A serine set among leucines and valines is the most distinctive residue of the site considered here, on a PilT protein domain protein from Cyanophyceae. The binder is a helical minibinder of 63 residues. All structures and binding outcomes described here are computed predictions, not measurements.

Target sequence: MSSCFVLDASAILALLNNESGADRVQFVLEEATCFMSVVNWSEVARKLVSKGQAVKPVAESLQAVGLEFKSFDYSLAVATAQIEAPPLSLGDRACLSLAAKLGAIALSADQIWLTFNTGMTVELIR

Starting binder sequence: MRERIEYYIEGIKEGNYPETAPEIFSMIIELLRVYFIDGDEDAIEDLKELVELLKEARRRLAQ

That serine, target S61, meets binder I28, L32 and V51. The binder's second helix runs across the site, from F25 beside target L29 and E30 to F36 among target L13, L16 and L48, while its third helix lies along target P57, S61 and A64. Each mutant is made from, and compared with, the running best, initially the starting design.

I29L+L32M alters the second helix, where I29 touches target L15, Q26 and V65, and L32 touches target L16, V58, S61 and L62. The mutant's affinity is estimated to be close to that of the running best, and neither substitution is kept. The new leucine loses target V65 and the methionine loses target V58, but both remain nonpolar and similar in size, which probably explains the tolerance.

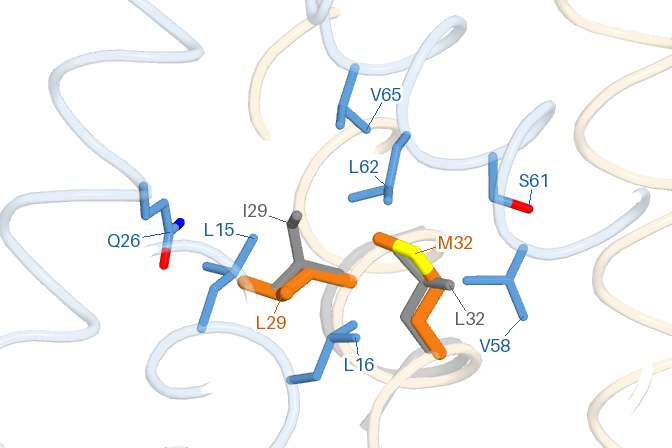
I29L+L32M near target L15, L16, V58 and V65, with old side chains in gray, new ones in orange and target residues in blue. These views use one predicted model apiece and draw its polar contacts as dashes; the text goes by what most predictions agree on, which may be fewer bonds.

I28W enlarges a residue that rests against target S61 and V65. Per the model, it probably lowers affinity, and it is discarded. The tryptophan adds target L15, L29 and L62 and a hydrogen bond to S61, but binder F25, I29 and L32 lose contact with target Q26, V65 and S61, respectively. The ring seems to gain its place by crowding its neighbours.

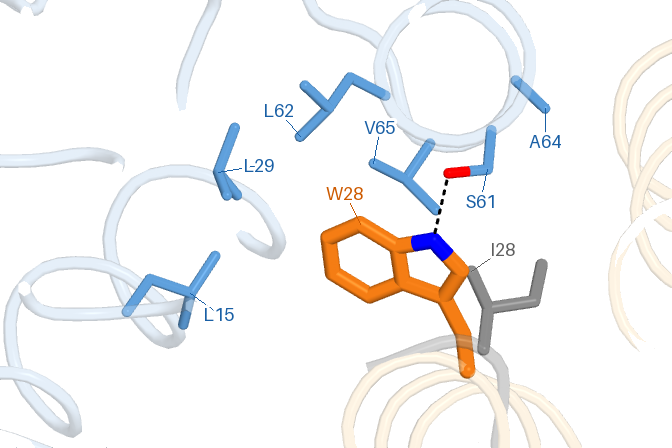
I28W with target L15, L29, S61, L62 and V65.

L32F+E52S replaces the leucine facing target L16, V58, S61 and L62, and a third-helix glutamate with no lasting partner on the target. With this pair, predicted affinity falls, so the starting design stands. The phenylalanine touches the same residues and the serine none, while binder I29 loses target V65. Aromatic bulk may be responsible, although this mutant does not separate the two substitutions.

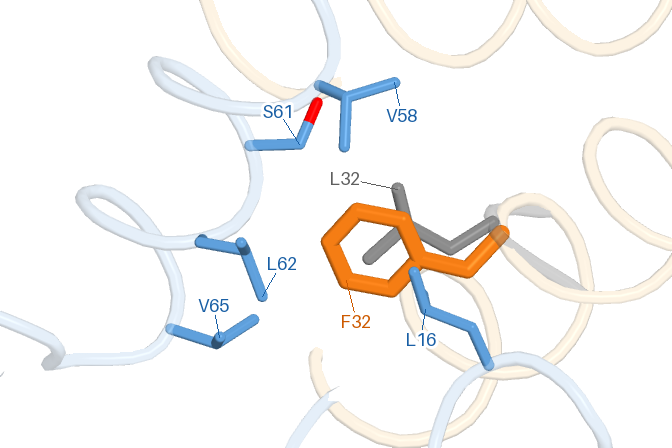
L32F with target L16, V58, S61 and L62.

E3P+F25H changes a loop residue away from the interface and a second-helix phenylalanine lying against target Q26, L29, E30 and V65. Modelled in complex with the target, the mutant is seemingly a stronger binder, and it becomes the running best. H25 retains only target V65, P3 stays clear of the target, and binder S26 gains a hydrogen bond to target Q26. That bond might help, or proline might affect the binder's own fold; neither substitution can be credited alone.

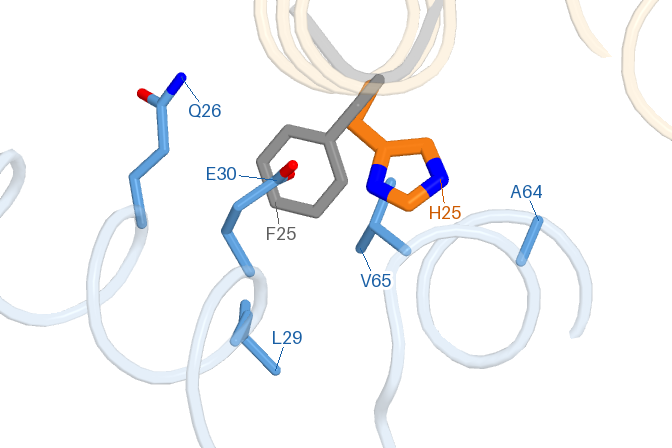
F25H with target Q26, L29, E30 and V65.

I37A+E52Y shortens an isoleucine that touches target N17 and removes a negative charge near target E60. According to the prediction, the mutant binds much as the running best does, and it is not retained. A37 only grazes target K51, Y52 finds no stable partner, and binder K55 loses a salt bridge to target E60. Either both positions matter little or their effects cancel.

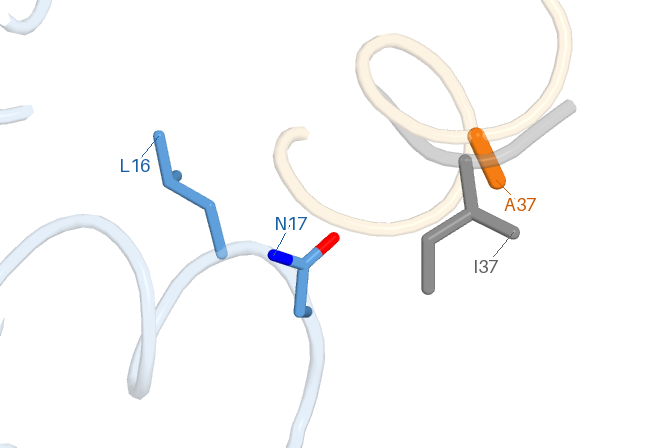
I37A with target L16 and N17.

L47Q puts an amide in place of a third-helix leucine that leans on target S61. Under this substitution, predicted binding is worse, and leucine stays. The glutamine forms a hydrogen bond to S61, but binder V51 and K55 both lose target E60. The new bond probably does not repay the cost of taking a polar group out of water and giving up nonpolar packing.

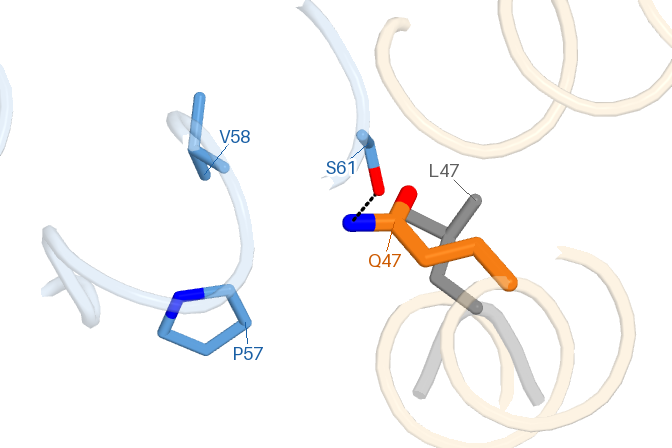
L47Q with target P57, V58 and S61.

R33L+L54D removes an arginine that touches target L16 and hydrogen-bonds to target N18 and the L15 backbone, along with a third-helix leucine at the fringe of target A64. Affinity is estimated to be lower than that of the running best, and the pair is dropped. L33 still reaches L16 and N18, but its side chain cannot form hydrogen bonds, and binder S26 and I29 lose target Q26 and L15, respectively. Lost polar anchoring is a plausible cause, though the charge of D54, still marginal to A64, may contribute.

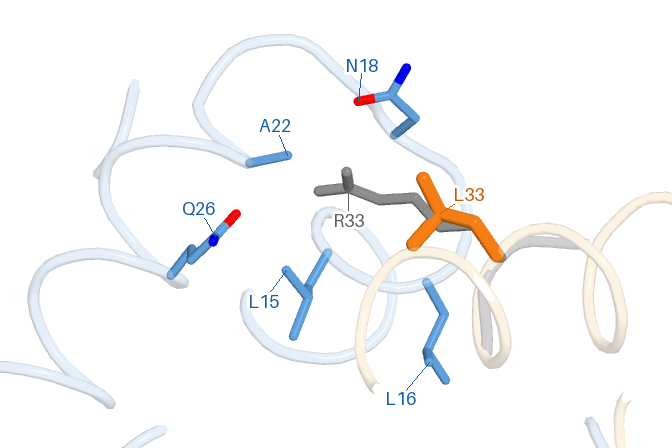
R33L with target L15, L16, N18 and Q26.

H25N+L32Y exchanges the histidine on target V65 and the leucine among target L16, V58, S61 and L62. Per the model, the pair probably lowers affinity greatly, and it is rejected. The binder cannot be placed reliably, so no new contacts can be read. A large ring with a hydroxyl may suit the leucine's mostly nonpolar niche poorly, but the asparagine could also play a part.

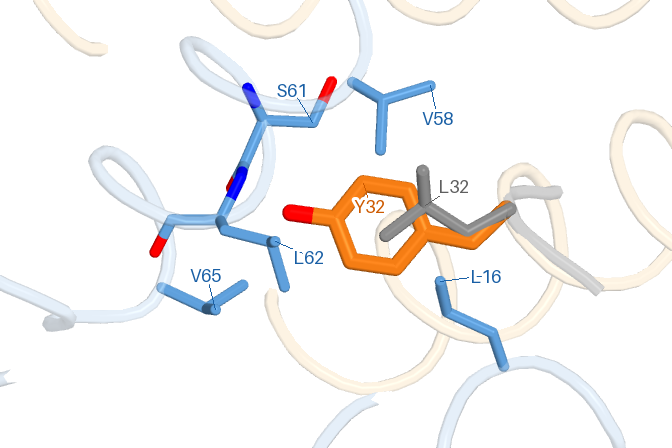
L32Y with target L16, V58, S61, L62 and V65.

L32Y+E52A replaces the same leucine and trims the glutamate near the like-charged target E60. With these substitutions, predicted affinity falls steeply, and the running best is unchanged. Again no dependable bound arrangement emerges. Tyrosine is common to both mutants, which makes it the likeliest cause.

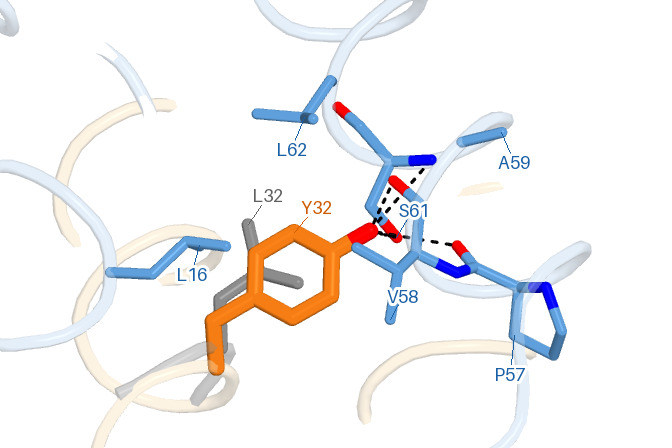
L32Y with target L16, P57, V58, S61 and L62.

H25F+E30K restores phenylalanine where histidine touches target V65, and reverses the charge of binder E30, which has no regular contact with the target. In the modelled complex, the mutant is seemingly no different as a binder, and it is not adopted. F25 regains target Q26, L29 and E30, while binder S26 loses its hydrogen bond. Packing and polar bonding may trade evenly here, which cautions against assigning the earlier gain to histidine alone.

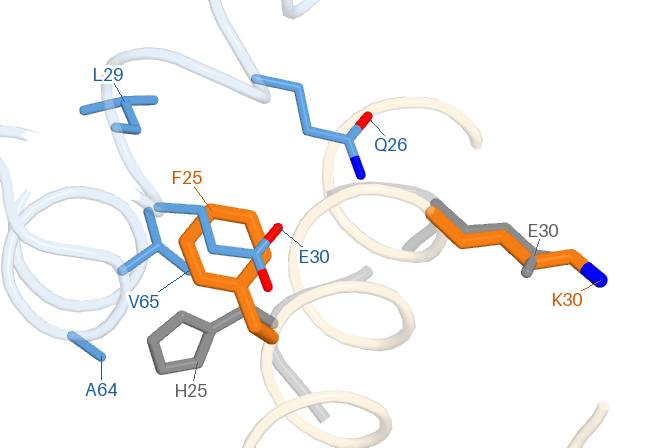
Binder H25F+E30K with target Q26, L29, E30 and V65.

L32F, now alone, changes the leucine that meets target L16, V58, S61 and L62. According to the prediction, the mutant binds far worse than the running best, and leucine is retained. The ring loses V58, while binder I28 loses target S61 and binder F36 loses target L13. Losses on both sides suggest that a rigid ring disturbs the seating of the whole helix.

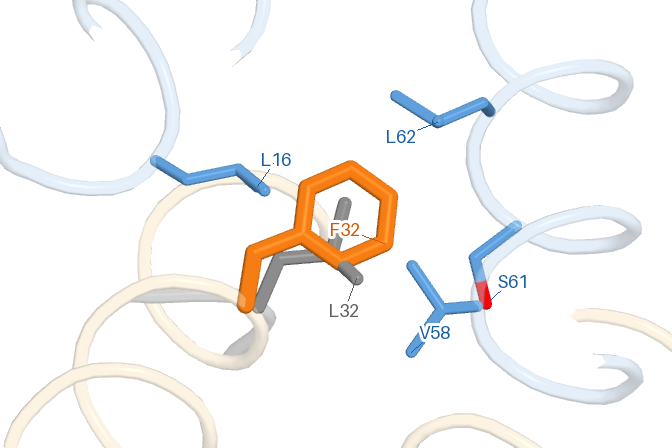
L32F among target L16, V58, S61 and L62.

L32M offers those same target residues an unbranched side chain. Under this substitution, computed binding is essentially unaffected, and the running best stands. Methionine also loses target V58, but leaves its neighbours' contacts intact. The aromatic penalty therefore probably reflects bulk and shape more than the loss of V58.

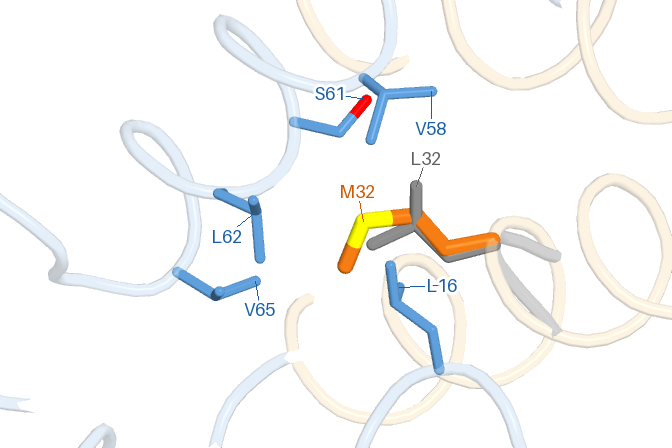
L32M with target L16, V58, S61 and L62.

R33D+F36E replaces the arginine bonded to target L15 and N18, and the phenylalanine surrounded by target L13, L16, N17, K47, L48 and K51. Affinity is estimated to be far lower than that of the running best, and the mutant is discarded. Its position on the target is too uncertain to assign contacts. Aspartate cannot donate arginine's hydrogen bonds, and glutamate would put a charge in a leucine-lined pocket; either could account for the result.

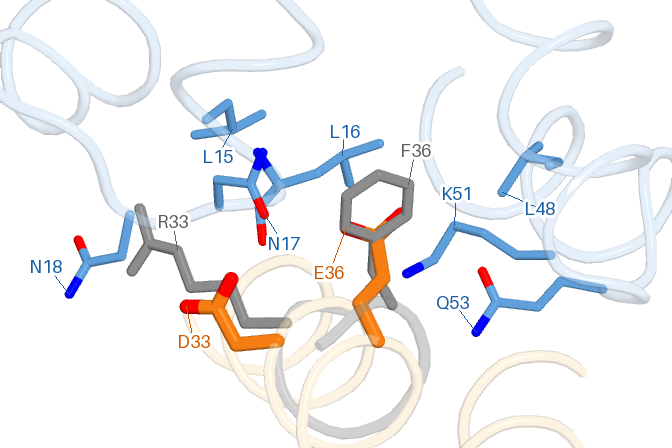
R33D+F36E, laid onto the earlier design's pose, with target L15, L16, N18, L48 and K51.

R33Y+Y35K changes that arginine and a tyrosine that lies against target Q53 and V58 and hydrogen-bonds to the backbone of target A54. Modelled with the target, the mutant is seemingly a much weaker binder, and it is not kept. No trustworthy complex is obtained. Both original side chains bond to the target backbone, so losing those anchors may be the cause, in unknown shares.

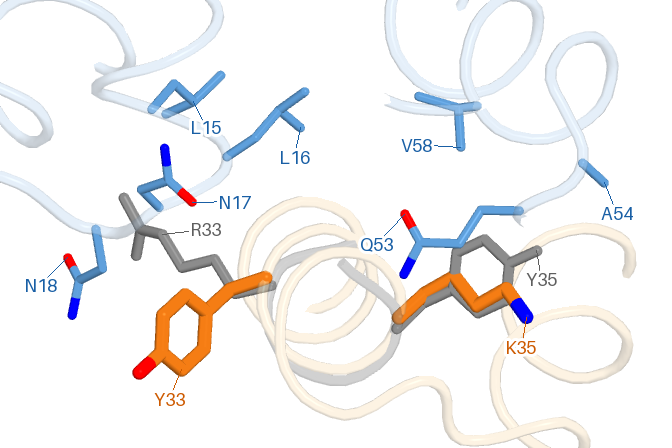
R33Y+Y35K with target L15, N18, Q53, A54 and V58.

S26V removes the hydroxyl that hydrogen-bonds to target Q26. According to the prediction, the mutant binds about as well as the running best, and serine stays. Valine merely brushes Q26, suggesting that this hydrogen bond is worth little, perhaps because water can readily replace it.

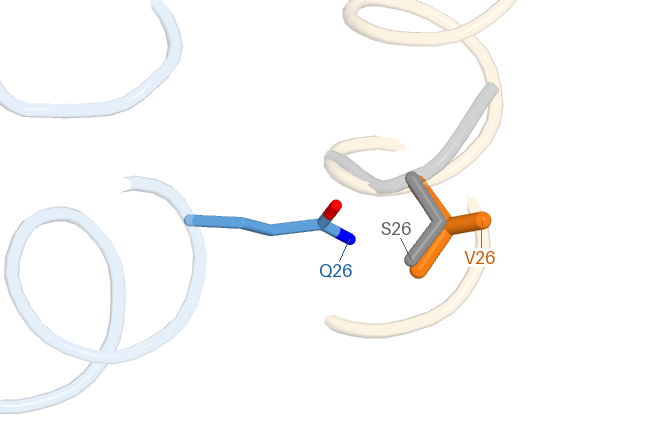
S26V beside target Q26.

I28F+I44W substitutes the isoleucine on target S61 and V65 and a third-helix isoleucine on target P57. Under this pair, predicted binding is much worse, and both isoleucines remain. F28 adds target A64 and W44 adds target A54, while binder V51 loses A64. Crowding at position 28 would agree with I28W, but the effect of W44 is not isolated.

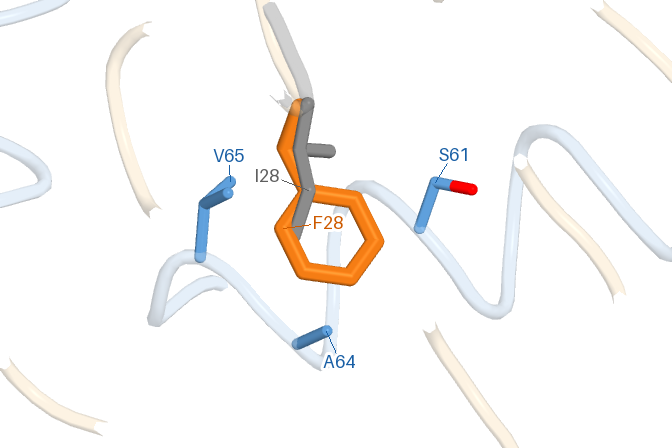
I28F with target S61, A64 and V65.

R33K+L47I alters the arginine bonded to target N18 and the L15 backbone, and the leucine against target S61. Affinity is estimated to be lower than that of the running best, so neither is carried forward. Lysine keeps the N18 bond but not the backbone bond, I47 scarcely reaches S61, and binder I28 and V51 lose that serine. Preserving charge and hydrophobicity appears insufficient, with shape likely mattering at one or both positions.

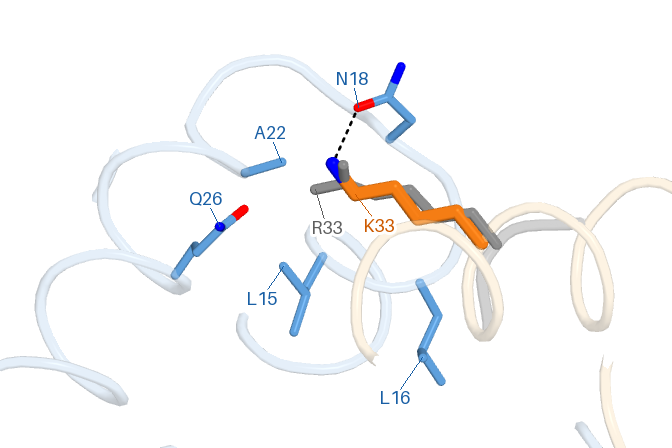
R33K with target L15, L16 and N18.

P22K replaces a proline early in the second helix that only skims target E30. Per the model, it probably boosts affinity, and the mutant becomes the running best. K22 lies against target E30, and binder H25 now reaches target L29 and E30 and hydrogen-bonds to the V65 backbone. Binder E52 no longer sits near target E60, although binder K48 and V51 lose target P57 and E60, respectively. Charge attraction or a helix freed of proline may explain the gain, but no salt bridge is seen for K22.

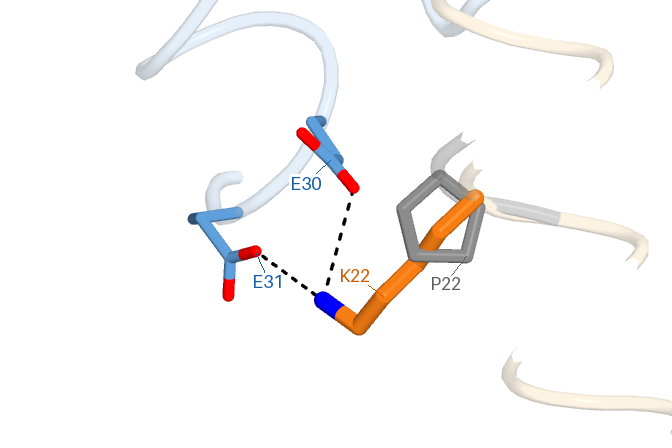
P22K with target E30 and E31.

The best design overall carries E3P+P22K+F25H and is predicted to bind better than the starting design, with a confidently modelled interface.

Final binder sequence: MRPRIEYYIEGIKEGNYPETAKEIHSMIIELLRVYFIDGDEDAIEDLKELVELLKEARRRLAQ

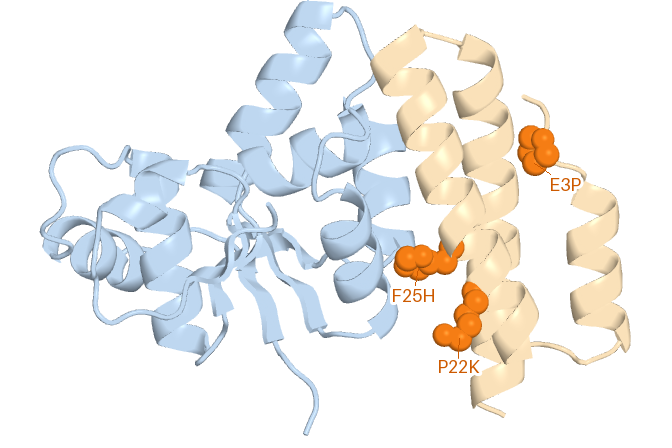
The final complex, with the target in pale blue, the binder in pale orange and the side chains of E3P+P22K+F25H as orange spheres.

The predictions favor a second helix with medium-sized, nonaromatic hydrophobic side chains at its centre: isoleucine at 28, isoleucine or leucine at 29, and leucine or methionine at 32, covering target L15, L16, S61, L62 and V65. Further along, they favor keeping binder R33 and Y35 for their bonds to the target backbone and F36 for its pocket, although these were changed only in pairs. On the third helix, leucine is preferred at 47, beside target S61. Near target E30, lysine is favored over proline at binder position 22, while position 25 appears to accept histidine or phenylalanine, and position 26 serine or valine.

The predictions disfavor aromatic rings at binder positions 28 and 32, glutamine at 47, and acids placed together at 33 and 36. On this target, an added contact or hydrogen bond is not expected to help when it unseats neighbouring residues at the centre of the interface.